# Redesigning a nanobody against a Verrucomicrobiales AP2 domain-containing protein

Target, an AP2 domain-containing protein from Verrucomicrobiales: MEPSRDSRGIVRLDQPKTGTYGWQVRLQRGGVKFARYFADRAAGGPQAAFELACAWRDELLERFAREIAQARVCRTSARNSSGVVGVSRIAIQVPSGAVYFFWQASWSPSPGTRHSIRFSVKRHGEKQAFRLAVEARRDATGL

Starting nanobody (VHH): QVQLQESGGGLVQPGGSLRLSCAASGTDFDLFLMGWYRQAPGKERELVASITYSGRTRYAESVEGRFTISRDNVKNTLYLQMNSLKPEDTAMYYCRDYDNDSWGQGTQVTVSS

The starting nanobody sat against a target helix that presented hydrophobic L52, A55 and W56 among charged E51, E59, E62 and R63. Target strand residues R36 and F38 adjoined this surface. Numbering is sequential along each chain and follows no antibody scheme.

All structures and shifts in binding were computed predictions, and none was checked by measurement. Each design was made from the baseline, the best design up to that point.

## Design 1: F29→Y + F32→L

With F29→Y + F32→L in place, predicted binding was stronger than for the starting nanobody, and this became the baseline. In CDR1, Y29 kept the packing on target Y100, reached target A98 and gained a backbone hydrogen bond with target K122. L32 covered target W56, E59 and L60, as phenylalanine had. The added contacts may have outweighed the loss of binder T52's packing on target A55 and binder R56's salt bridge to target E59.

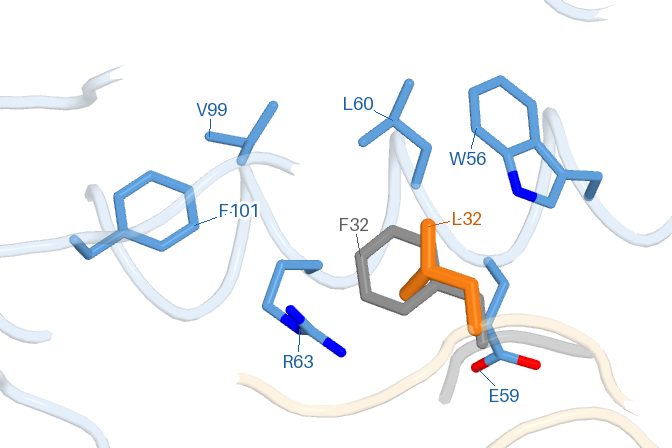
F32→L beside target W56, E59, L60 and R63, with the old side chain gray, the new one orange and target residues blue. Here and below, any dashes link polar atoms that lie close in one sampled model; the description keeps to bonds found in a majority of the models.

## Design 2: D30→S + D99→Y

D30→S + D99→Y, when placed in the baseline, shifted predicted binding very unfavorably and was dropped. In CDR1, D30 had formed salt bridges with target R63 and K122, while D99 in CDR3 had a backbone hydrogen bond with target R36. The variant could not be placed reliably, perhaps because it removed two negative charges near basic target residues.

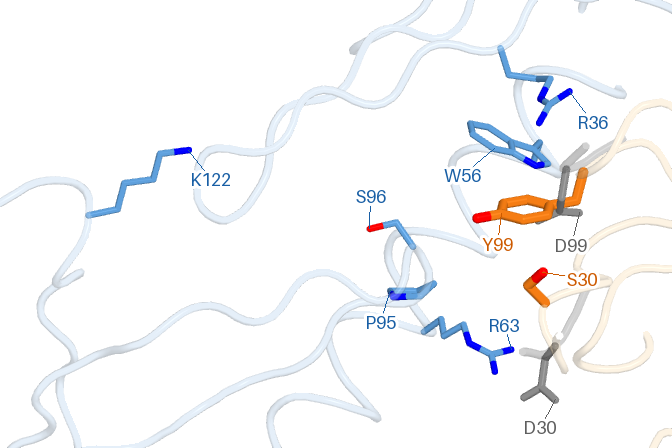
D30→S + D99→Y with target R36, W56, R63 and K122.

## Design 3: S54→T + R96→Q

The binder with S54→T + R96→Q was expected to bind less avidly than the baseline and was set aside. S54 in CDR2 had hydrogen-bonded to target E59, whereas R96 in CDR3 only grazed target A42. No dependable binding mode emerged. Threonine's extra methyl may have disturbed the hydrogen bonding, but the two changes were not separated.

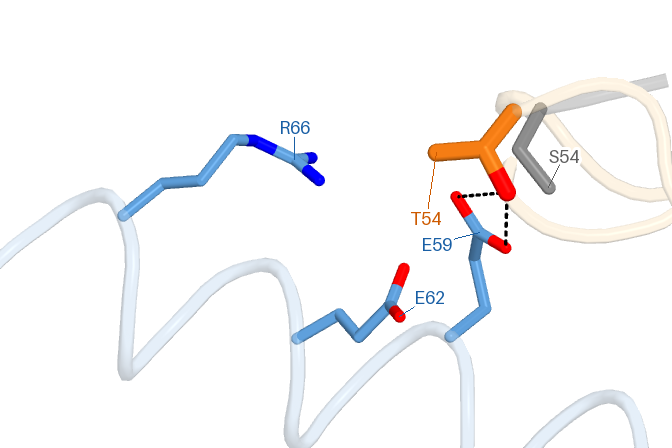
S54→T near target E59, E62 and R66.

## Design 4: Y53→R + Y98→F

Y53→R + Y98→F left the nanobody a stronger predicted binder, and both changes were carried forward. In CDR2, position 53 traded packing on target E59 for packing on target R66, bringing two positive charges close. In CDR3, F98 kept the backbone hydrogen bond with target R36 and the packing on target F38, neither of which required the hydroxyl, but lost target L52. Binder Y29 also lost target Y100 and K122. These contacts did not explain the gain.

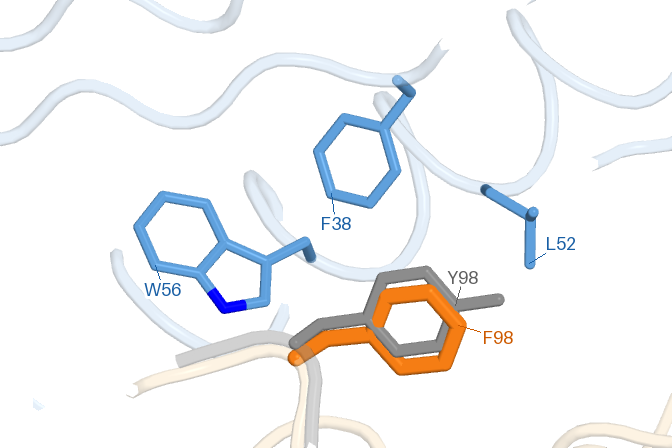
Y98→F with target F38, L52 and W56.

## Design 5: L32→G + T52→I

With L32→G + T52→I in place, modelled binding was stronger, giving a new baseline. L32 had packed on target W56, E59, L60 and R63, while glycine only brushed E59 and R63. In CDR2, I52 gave up threonine's hydrogen bond to target E59 and lay across target A55, D58 and E59.

The pose shifted. Binder L33 left target F38 and gained A55 and E59, and framework L47 formed a backbone-to-backbone hydrogen bond with target A43. Binder S54 and D99 lost hydrogen bonds to target E59 and R36, respectively. Less bulk at 32 and a nonpolar side chain at 52 may together have seated the nanobody better on the helix.

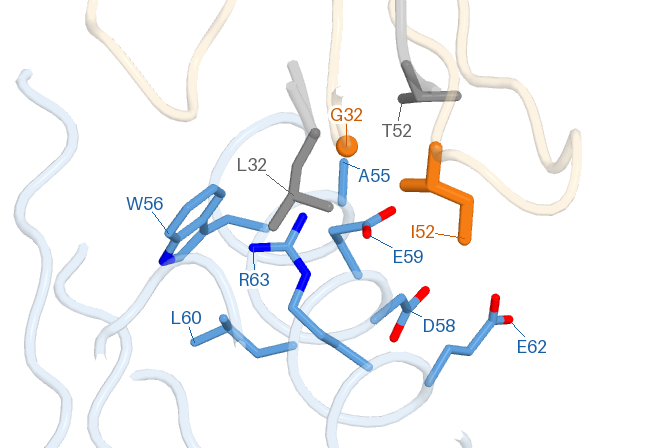
L32→G + T52→I with target A55, W56, D58, E59, L60 and R63.

## Design 6: M34→L + I52→T

M34→L + I52→T, when introduced into the baseline, sharply weakened computed binding and was discarded. Neither side chain at CDR1 position 34 made lasting contact. Threonine at 52 retained only target E59, losing A55 and D58. Binder R58 stopped packing on target E51, as did binder F98 on target R36 and F38. The smaller, more polar residue at 52 seemed the likelier cause.

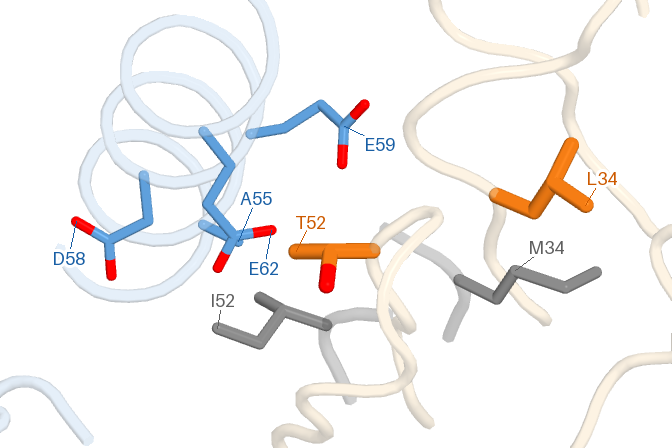
M34→L + I52→T with target A55, D58, E59 and E62.

## Design 7: G32→Y + R53→Y

The binder with G32→Y + R53→Y was predicted to bind far less avidly, so the baseline stood. G32 had lain lightly against target E59 and R63, and R53 had a backbone hydrogen bond with target E59. The variant found no trustworthy pose. The starting nanobody had accommodated aromatic rings at both positions, so any crowding was presumably specific to the shifted interface.

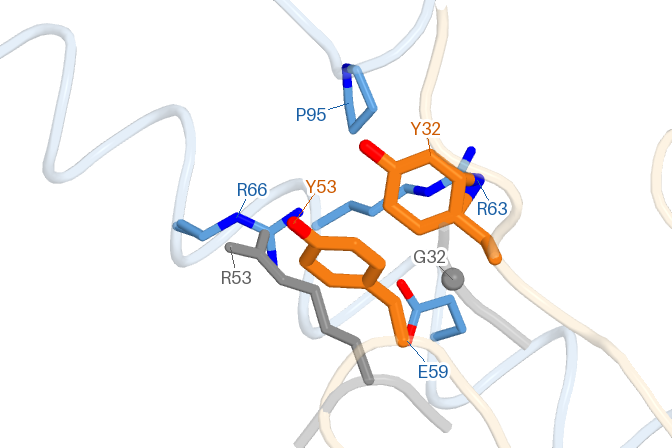
G32→Y + R53→Y near target E59, R63 and R66.

## Design 8: Y29→F + M34→L

Y29→F + M34→L left the nanobody an about equally good binder in the prediction and was not adopted. Neither CDR1 position engaged the target steadily, before or after. Binder D99 gained packing on target W56, while binder L33 lost target E59. The apparent tolerance of L34 further implicated I52→T in design 6.

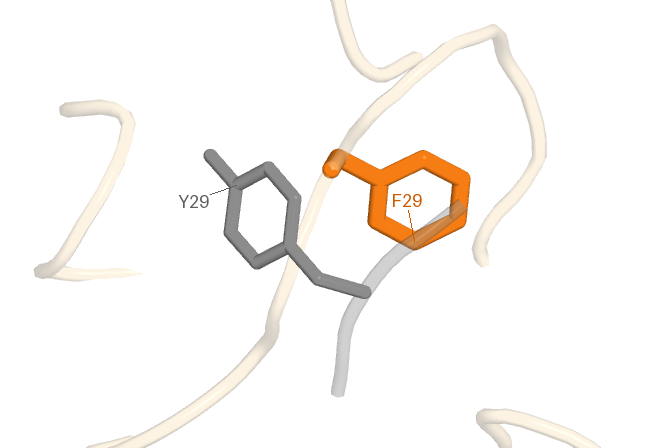
Y29→F, with the old binder laid onto the new pose and no target residue close enough to draw.

## Design 9: G32→A + L33→I

With G32→A + L33→I in place, predicted binding was much weaker, and the pair was dropped. Binder L33 had rested on target A55, W56 and E59, and the variant's position was uncertain. A methyl at 32 and a side chain branching nearer the backbone at 33 may have spoiled CDR1's close fit to the helix.

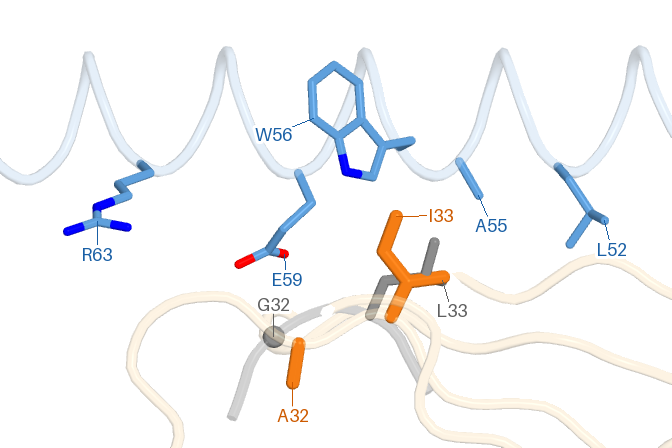
G32→A + L33→I beside target A55, W56, E59 and R63.

## Design 10: I52→S + F98→H

I52→S + F98→H, when placed in the baseline, shifted modelled binding steeply downward and was not kept. Serine hydrogen-bonded to target E59 but lost isoleucine's packing on target A55 and D58. Binder F98 had packed on target R36, F38, L52 and W56, whereas histidine kept only L52 and the backbone bond with R36. Binder R53 gained a salt bridge to target E59, though it also neared target R63. The new polar contacts apparently could not replace the lost nonpolar packing.

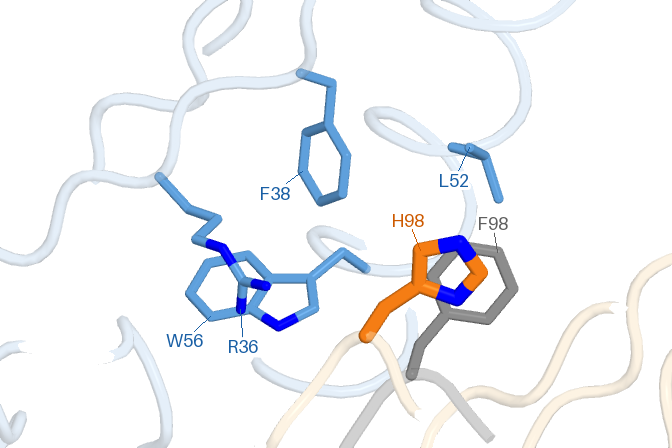
F98→H with target R36, F38, L52 and W56.

## Design 11: G32→A + S50→N + I52→L + D101→I

The binder with G32→A + S50→N + I52→L + D101→I was expected to bind much less avidly and was discarded. Binder G32 and S50 had made only glancing contacts, but I52 had packed on the helix and D101 in CDR3 had formed a salt bridge with target R36. Losing that charge or reshaping position 52 could have mattered, but four changes and no reliable pose left the cause open.

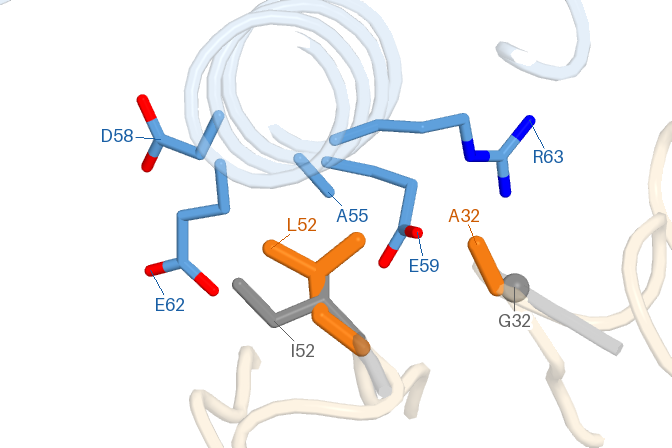
G32→A + I52→L near target A55, D58, E59 and R63, with the variant laid onto the earlier design's pose.

## Design 12: F98→L + D101→N

F98→L + D101→N left the nanobody a far weaker predicted binder, and the baseline was retained. Leucine kept target L52 and the backbone bond with target R36, but lost the ring's packing on target R36, F38 and W56. Neutral N101 lost the salt bridge to target R36. This suggested that CDR3 needed a broad ring, a negative charge or both.

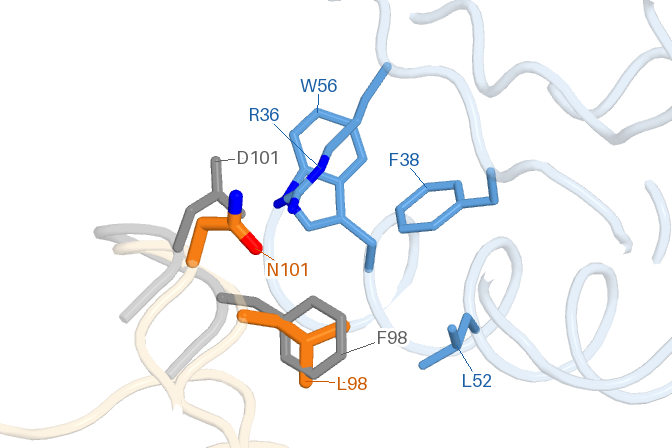
F98→L + D101→N beside target R36, F38, L52 and W56.

## Design 13: I52→T + F98→Y + N100→T + D101→E

With I52→T + F98→Y + N100→T + D101→E in place, computed binding was far weaker, and the set was dropped. No convincing complex was modelled. Binder N100 had lacked a steady partner, but the other changes altered residues that held the target helix and strand. Threonine at 52 was already suspect, and glutamate, though still acidic, may have been too long to pair well with target R36.

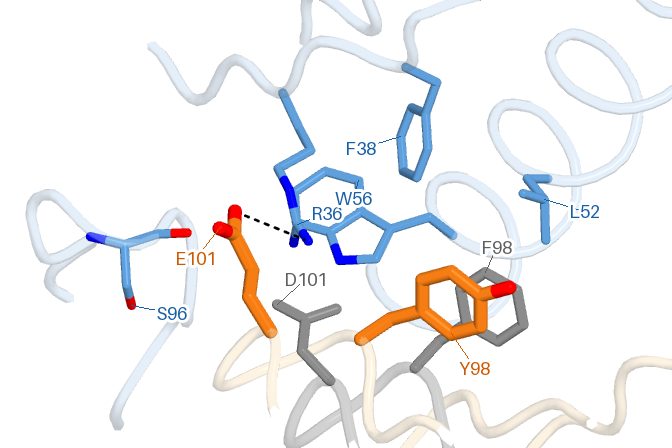
F98→Y + D101→E with target R36, F38, L52 and W56.

## Design 14: Y29→F + M34→L + R56→K + N100→T

Y29→F + M34→L + R56→K + N100→T, when placed in the baseline, shifted predicted binding favorably, and all four changes were carried forward. In CDR2, K56 preserved arginine's salt bridge to target D58, and the other three positions still made no steady contact. Binder D99 gained packing on target W56, but had also done so in design 8 without benefit. That comparison pointed to R56→K, N100→T or both, for reasons the contacts did not reveal.

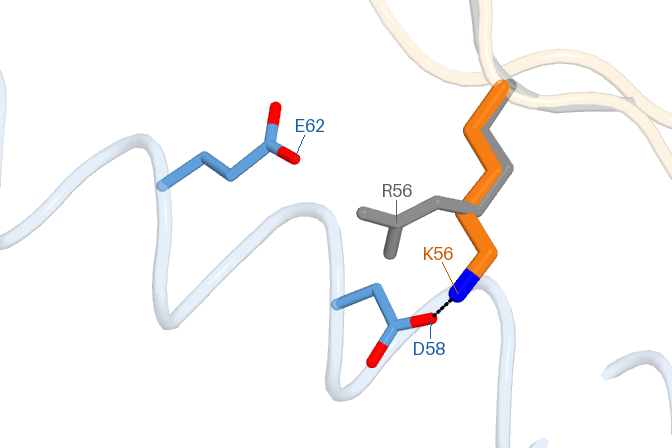
R56→K near target D58 and E62.

## Design 15: R53→Q + D101→Y

The binder with R53→Q + D101→Y was predicted to bind far less avidly and was set aside. Glutamine removed a positive charge near target R66, while tyrosine removed the acid that paired with target R36. The pose was unresolved, but any relief of repulsion may have been outweighed by the lost salt bridge.

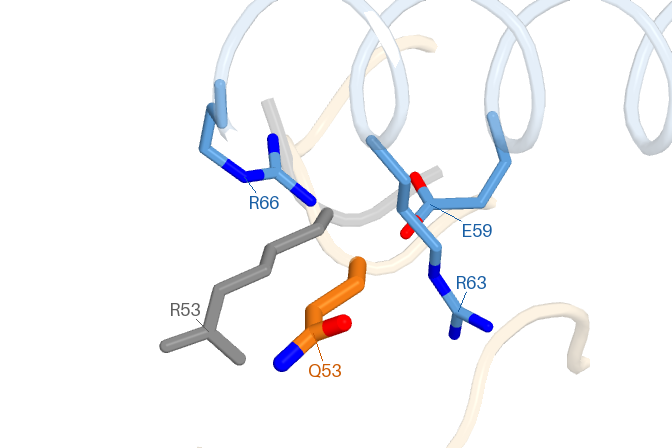
R53→Q with target E59, R63 and R66.

## Design 16: L33→P + D99→F

L33→P + D99→F left the nanobody a much weaker binder in the model and was not kept. Proline held target A55 and E59 but lost W56. F99 packed on target W56, E59, L60 and R63, at the cost of aspartate's salt bridge to R63. The pose moved, separating binder I52 from target D58 and E59 and breaking binder L47's bond with target A43. The extra local packing seemed to come at the expense of the wider interface.

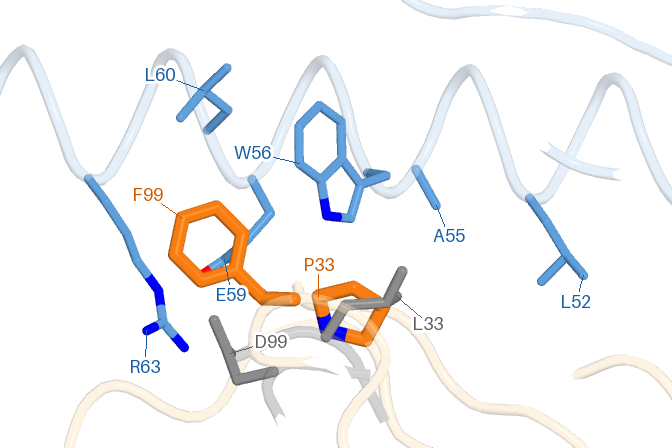
L33→P + D99→F with target A55, W56, E59, L60 and R63.

## The resulting nanobody

Design 14 was the best overall, with predicted binding far stronger than at the start and a confidently modelled interface. Its net changes were F32→G + M34→L + T52→I + Y53→R + R56→K + Y98→F + N100→T.

Final sequence: QVQLQESGGGLVQPGGSLRLSCAASGTDFDLGLLGWYRQAPGKERELVASIIRSGKTRYAESVEGRFTISRDNVKNTLYLQMNSLKPEDTAMYYCRDFDTDSWGQGTQVTVSS

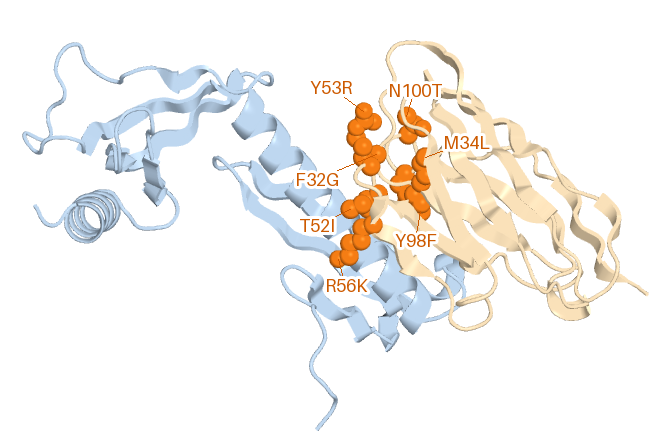
The final complex, with the target pale blue, the binder pale orange and side chains that differ from the start as orange spheres.

## What this target wanted from a binder

The predictions favored a nonpolar center: binder L33 on target A55, W56 and E59, binder I52 on target A55, D58 and E59, and the ring of binder F98 across target R36, F38, L52 and W56. Glycine at 32 suited this pose, and framework L47 added a backbone bond to target A43.

Around that center they favored complementary polar groups. Binder K56 paired with target D58, binder R58 with target E51 and D58, and binder S54 with target E62. The acidic binder residues D99 and D101 met target R63 and R36, respectively.

Because changes came in groups, preferences at single positions remained inferences. In this pose, the predictions disfavored designs that enlarged 32, replaced L33, put a small polar residue at 52, exchanged F98 for histidine or leucine, or gave up aspartate at 99 or 101.